# Shaping a minibinder against a tRNA deaminase

The surface our binder covers is a pair of strands, joined by an acidic turn and flanked by helices. It offers hydrophobic side chains in the middle, with charges and exposed backbone around the rim. It belongs to tRNA(adenine(34)) deaminase from Rhodobacterales, and the binder is a helical miniprotein of 71 residues. Every complex here is a computed model, and every binding outcome is a prediction drawn from those models.

The target sequence: MSTVTEAERSALAECIHRAREASDVDGKAGISAAVLKEGVVIAWGDNQVHLDNDITRHAEVVAMARATAALDTPDLSGCTLLSTLQPCEMCLSAMRFAGIRRVVFAATKPRVAAKYFVFPELTIEQFEGADKGAFEWVGGVLEAEVLDLYAEGDE

The starting binder: MTLLQQAALLLANAERKEDIKEAIRLINEFLRSATGEEARQAERLFKRAVRDLNGAKPTPDDYAFYAAVIQ

Backbone model:
């Protein structure tokens, strides 16, 4: 039995759809994320680094910022973070500051171009261990449906 | 009725958390293809629905907004 819920899988599939549509419009590899609360998506995020000239505006950070704004609280405890691409080190830290203890993602770090991760030697397992197992993760979910966006350079 | 009108009706008459969750699902589906003013209206409704899910009860202005969307 998969540890991924139907709501999580469905939301992740929609993130992939959004990432592909963004890629078609902008000509750059799209990345999309969502915050799921009690089985429904309460916020979506797309990468906005170049749109806002803000290096922190990864899809995951955008989604969490929108979720906290919508809920009027910085606390996202009990929510799941979903992303088309394995969250980088910045985003893993951000989700933990928000109280998120579960992340589900499609494309995994070993399968994607190196440019997406600035710390090639850090692994999500190391983050999990450093956090003493306080968060859980599931990677590779629907990976085949999105991997072509990230396996080579964007554009 | 559009999906957005159905969602507004659910929010206007919500008695259980599941009504709010269903409204959010309908709004998310509507937003998949919505553009322009329809998208802006849907985003407004979405934010209200998420706050309702978290226990922030609708104000009279919120109910007026739901009614306007349903129309």
């Amino acid at each position: 039995m998969s540890t991924v819920t139907e709501a999580e899988r469905s939301a992740l599939a929609e993130c992939i759809h959004r990432a592909r549509e963004a890629s078609d419009v902008d000509g750059k590899a799209g990345i999309s994320a969502a915050v799921l609360k009690e089985g429904v998506v309460i916020a979506w995020g797309d990468n906005q680094v170049h749109l806002d000239n803000d290096i922190t505006r990864h899809a995951e950070v955008v989604a969490m910022a929108r979720a906290t704004a919508a809920l009027d609280t910085p606390d996202l405890s009990g929510c799941t973070l979903l992303s088309t691409l394995q969250p980088c080190e910045m985003c893993l830290s951000a989700m933990r500051f928000a109280g998120i203890r579960r992340v589900v993602f499609a494309a995994t770090k070993p399968r994607v171009a190196a440019k997406y991760f600035v710390f090639p030697e850090l692994t999500i397992e190391q983050f999990e261990g450093a956090d003493k197992g306080a968060f859980e993760w599931v990677g590779g979910v629907l990976e085949a449906e999105v991997l072509d966006l990230y396996a080579e350079g964007d554009e | 009725m559009t999906l957005l009108q159905q969602a507004a009706l659910l929010l206007a008459n919500a008695e259980r958390k599941e009504d709010i969750k269903e409204a959010i699902r309908l709004i998310n589906e509507f937003l998949r293809s919505a553009t322009g003013e329809e998208a802006r209206q849907a985003e407004r409704l979405f934010k209200r629905a998420v706050r309702d899910l978290n226990g922030a009860k609708p104000t009279p202005d919120d109910y007026a907004f739901y009614a306007a969307v349903i129309q």

Each candidate mutates the working design, the best binder so far, and is compared with it.

## Where helices 2 and 3 meet the target

Binder residues R25 and F46 rest on target V40 and I42, while binder R32 forms a salt bridge with target E14. If the binder carried R25I/R32M/F46E, would it bind more strongly? No, predicted binding weakens sharply, and the model cannot place the binder reliably. Losing a charge pair and putting a carboxylate against isoleucine could both contribute.

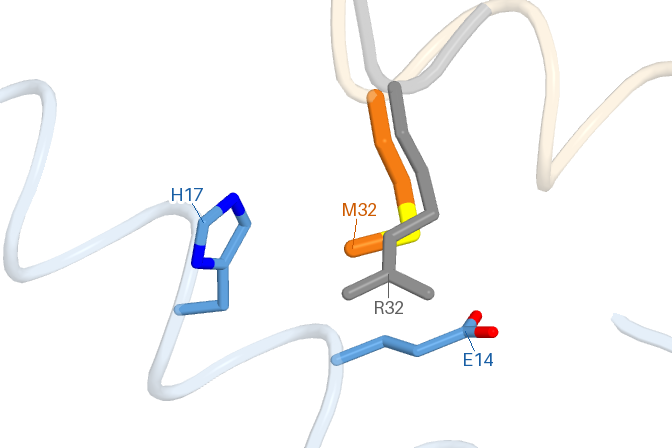
R32M near target E14 and H17, with the old side chain gray, the new one orange and target residues blue. Here and below, any dashes link polar atoms that lie close in one sampled model; some don't hold up in repeat predictions, and the text doesn't count them.

On helix 3, F46 covers target I42, and R51 hydrogen-bonds to the backbone of target A69 and A70. Does F46W/R51D leave affinity intact? No, computed affinity drops steeply, with no dependable binding arrangement. Aspartate cannot donate arginine's hydrogen bonds, and tryptophan may be too bulky.

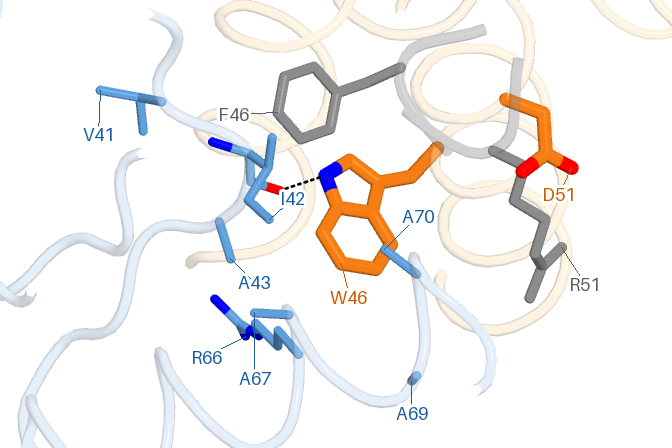
F46W/R51D facing target V41, I42, A43, A69 and A70.

The binder's I24 touches target V40, its N54 touches target L71, and its N28 hydrogen-bonds to target W44 and the V41 backbone. Does I24W/N28Y/N54W undermine what the working design does well? Yes, severely, in the prediction. No clear complex emerges, perhaps because three large rings crowd places that smaller residues fit.

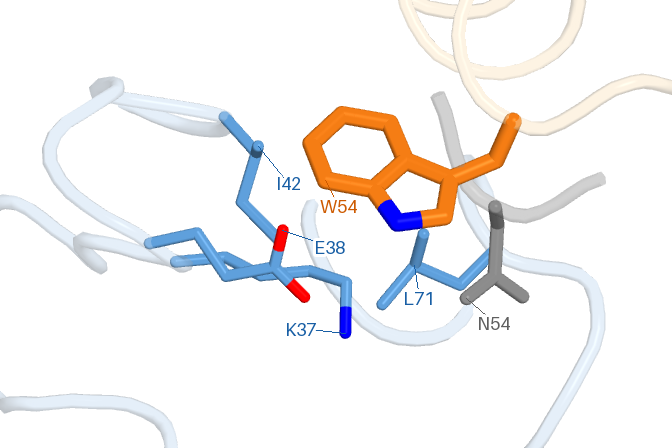
N54W among target K37, E38, I42 and L71.

Binder R25 lies against target V40, and binder R51 reaches the backbone of target A69 and A70. Would R25Y/R51V strengthen binding? No, it is predicted to weaken greatly, leaving the binder's position uncertain. Valine has neither arginine's reach nor its donors, although the tyrosine may share the blame.

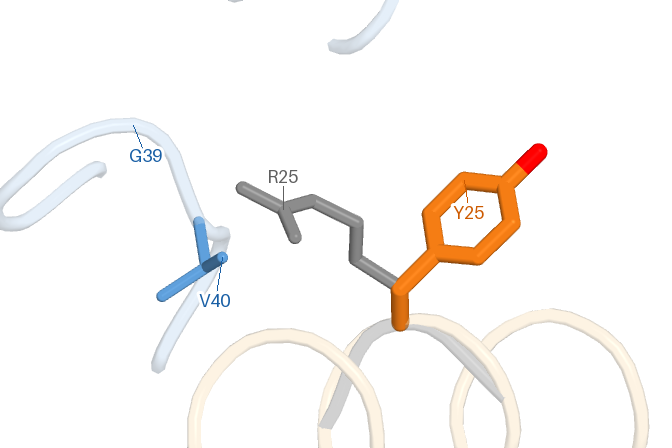
R25Y near target G39 and V40, with the variant laid onto the earlier design's pose.

Does affinity survive R32S/N54F, which replaces the binder's partners for target E14 and L71? No, modelled affinity drops, and the docking becomes unreliable. Serine cannot keep the salt bridge, and phenylalanine may fit poorly where asparagine sits.

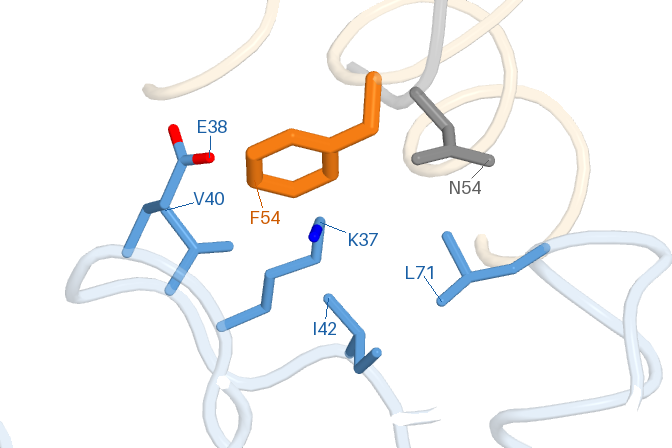
N54F beside target K37, E38, V40, I42 and L71.

Along helix 3, F46 meets target I42, R51 holds the target's helix backbone, and L53 grazes target K37 and V40. Does F46M/R51Y/L53Y undermine this arrangement? Yes, predicted binding is far poorer. Without a trustworthy complex the cause stays open, though losing R51 is again a suspect.

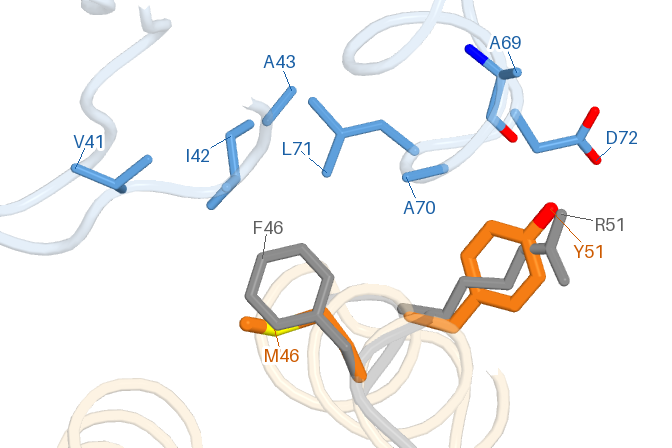
R51Y and F46M near target I42, A69, A70 and L71, with the variant laid onto the earlier design's pose.

## The strands and their acidic turn

Binder N28 hydrogen-bonds to target V41 and W44, whereas Y66, on binder helix 4, has no lasting contact. Would N28Y/Y66F make binding stronger? No, it is expected to weaken instead. The new tyrosine packs against target E14 and W44 and hydrogen-bonds to target E14 and R18, while binder F66 stays uninvolved. Both original hydrogen bonds are gone, which suggests that a small amide suits the strand edge better.

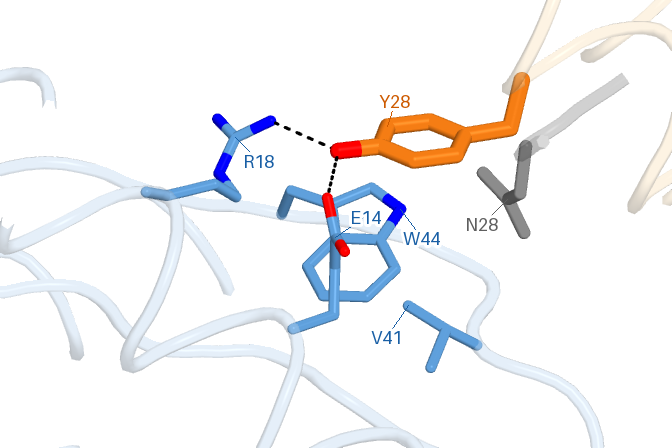
N28Y with target E14, R18, V41 and W44.

Binder K21 grips target E38 by a salt bridge and a backbone hydrogen bond, and joins binder R25 against target V40. Does K21S/R25V leave affinity intact? No, predicted affinity falls a long way, and the binder finds no settled position. Short, neutral side chains probably cannot both cover the valine and reach the acidic turn.

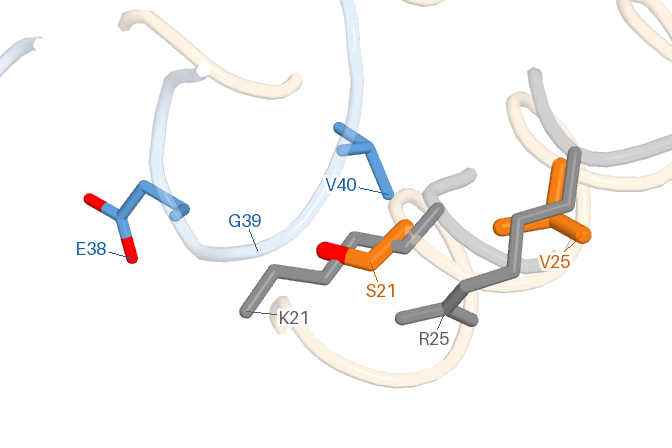
K21S/R25V over target E38, G39 and V40.

## Helix 3 and the rim

Our working design is still the starting binder, where neither A39 nor K47 on helix 3 touches the target consistently. Does A39R/K47P undermine it? No, predicted binding improves, and both mutations are carried forward. Binder P47 brushes target A70, binder R39 has no steady partner, and binder R51 loses its hydrogen bond to target A70. These contacts do not explain the gain, though proline might alter the helix's shape.

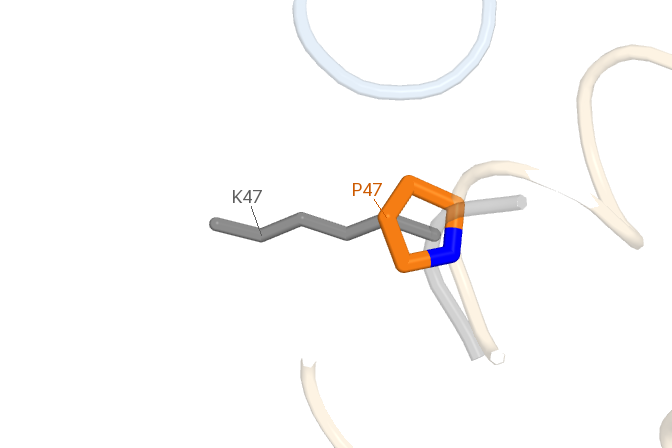
K47P, with no target residue close enough to be drawn.

Farther along, binder D52 makes no regular contact and binder N54 leans on target L71. If the binder carried D52F/N54G, would binding get stronger? Yes, much stronger by prediction, and the pair joins the working design. F52 still has no regular target partner, while G54 only skims target K37 and L71. Removing a side chain may let the helix settle, or removing a negative charge may help near an acidic surface, but the contacts establish neither.

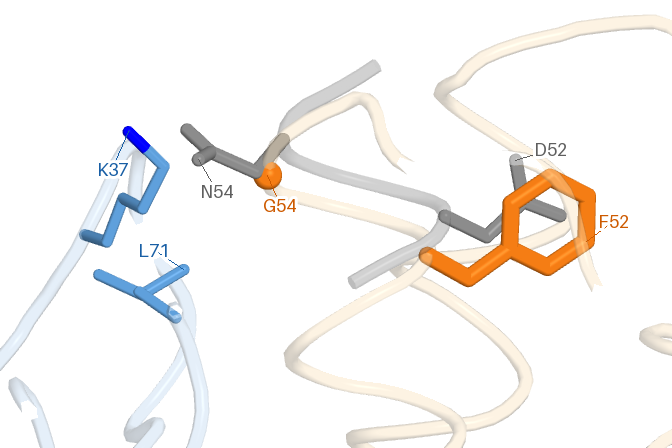
D52F/N54G with target K37 and L71.

Binder R25 rests on target V40, and binder P47 just reaches target A70. Is affinity preserved with R25Q/P47D? No, computed affinity drops heavily. Q25 keeps the packing on target V40, but D47 has no stable contact. Aspartate may be unwelcome near the carbonyls ending the target helix, and losing arginine's charge could also matter.

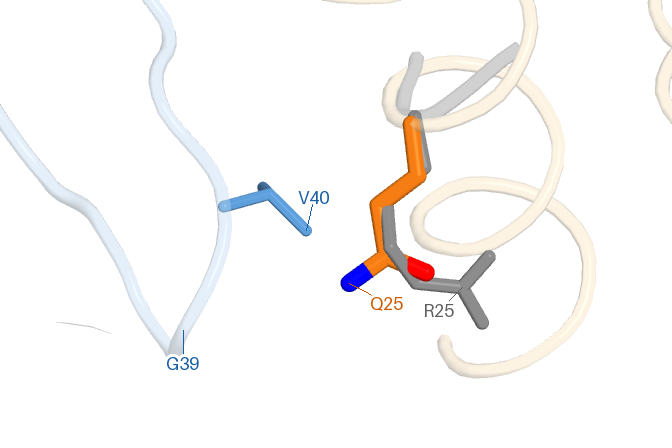
R25Q beside target G39 and V40.

## The flanking glutamate and the hydrophobic center

Binder R32 pairs with target E14, and binder P47 lightly touches target A70. Does R32K/P47L undermine the working design? No, its predicted binding keeps pace, though neither mutation is adopted. Lysine retains the salt bridge and packing, and leucine packs against target A70. Both appear to preserve the local chemistry.

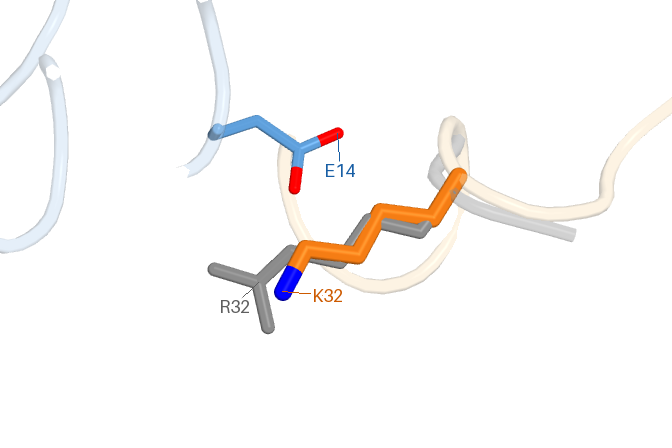
R32K opposite target E14.

Binder V50 nestles among target I42, A70 and L71, while binder R32 still bridges to target E14. Would R32N/V50A tighten binding? No, modelled binding becomes much weaker, with no convincing placement. Asparagine lacks arginine's charge and length, and alanine offers less packing surface than valine, so either could be responsible.

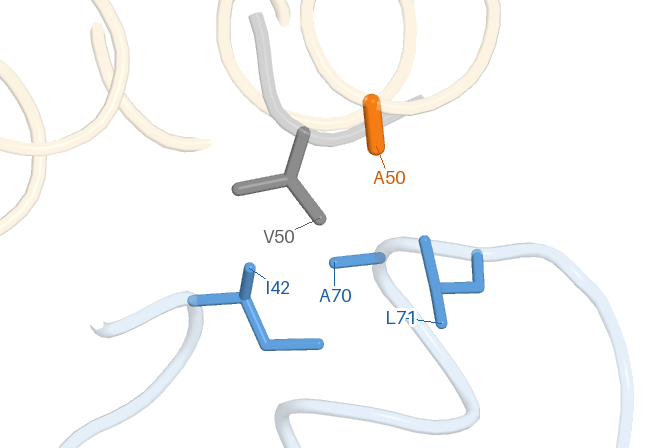
V50A among target I42, A70 and L71.

Does R32Y/V50D, at the same salt bridge and hydrophobic cluster, leave affinity intact? No, predicted affinity plunges, and the model settles on no reliable complex. Burying aspartate among nonpolar groups is probably costly, and tyrosine cannot replace the positive charge.

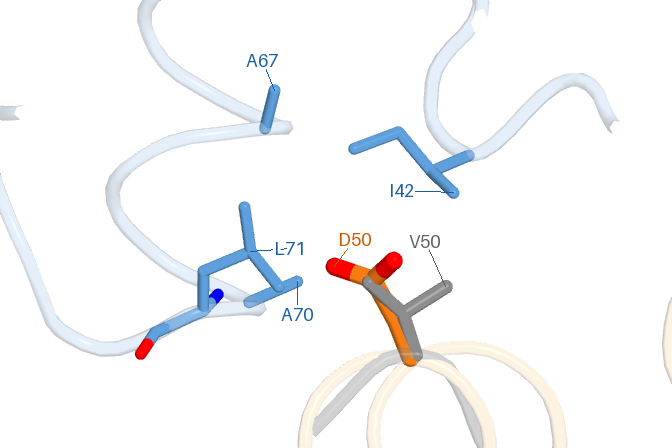
V50D near target I42, A67, A70 and L71, with the variant laid onto the earlier design's pose.

Binder L53 now lies against target K37, and binder R32 remains paired with target E14. Does R32E/L53I undermine that fit? Yes, the predicted loss is large. I53 keeps its contact and binder F46 gains one with target A43, but E32 now presses against target E14. Repulsion between the two glutamates is the likeliest cause.

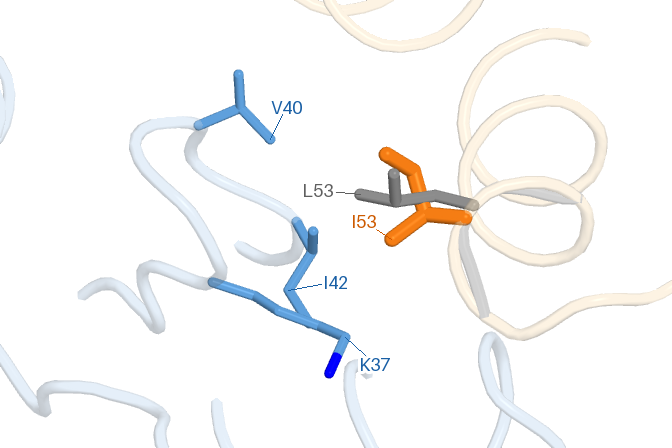
L53I near target K37, V40 and I42.

The binder's R32 pairs with target E14, its F46 covers target I42, and its V50 touches target I42, A70 and L71. If it carried R32K/F46L/V50A, would binding get stronger? Yes, it is predicted to strengthen, and all three mutations are kept. K32 packs against target E14 without a salt bridge, and both L46 and A50 touch target I42. Binder P47 now rests on target A70, and binder R51 regains hydrogen bonds to the backbone of target A69 and A70. Smaller side chains may let helix 3 sit closer. V50A also appears in the poor R32N/V50A candidate, so either asparagine causes that loss or alanine depends on its companions.

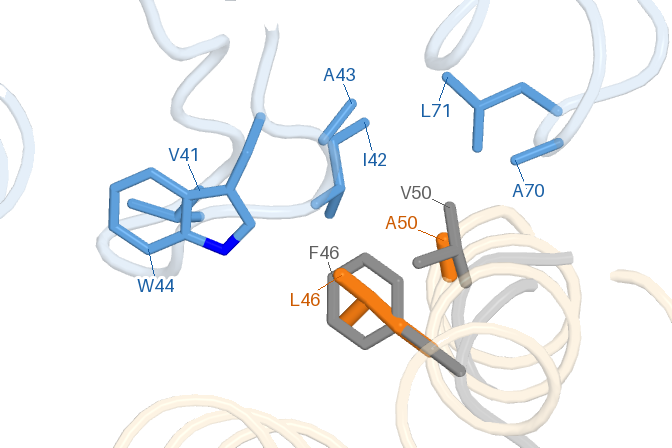
F46L and V50A with target V41, I42, A43, W44, A70 and L71.

## The whole interface

The best design overall carries R32K/A39R/F46L/K47P/V50A/D52F/N54G. It is predicted to bind far better than the start, through a confidently modelled interface.

Its sequence: MTLLQQAALLLANAERKEDIKEAIRLINEFLKSATGEERRQAERLLPRAARFLGGAKPTPDDYAFYAAVIQ

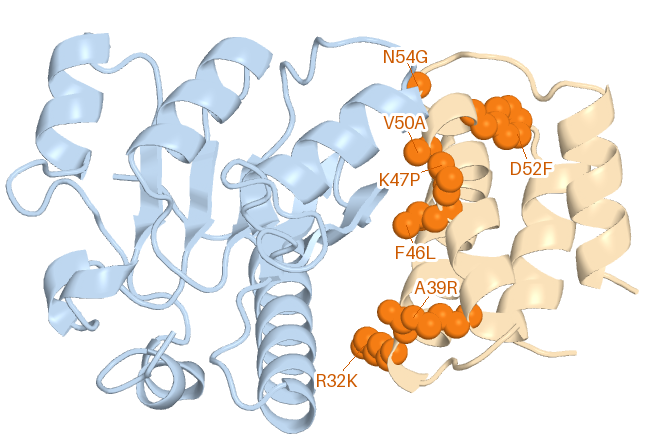
The final complex, with the target pale blue, the binder pale orange and side chains that differ from the start as orange spheres.

What does this target want from a binder? On helix 2, the favored models have lysines at 17 and 21 for target E38, with I24 and the long arm of R25 over target V40. They keep a small amide at 28 for target V41 and W44, and a long, positive side chain at 32 beside target E14.

On helix 3, the predictions favor modest nonpolar residues: leucine at 46 together with alanine at 50 on target I42, proline or perhaps leucine at 47 by target A70, and leucine at 53 against target K37. Arginine at 51 supplies hydrogen bonds to the target backbone. Binder R39, F52 and G54 arrive in favorable pairs, but their individual value is unknown, and R39 ends up near a like charge, target R18.

The predictions disfavor candidates with acids at binder positions 32, 46, 47, 50 or 51, with large rings at 24, 28 or 54, or without K21, R25 or R51. Since every candidate combines mutations, each of these single-position preferences remains an inference.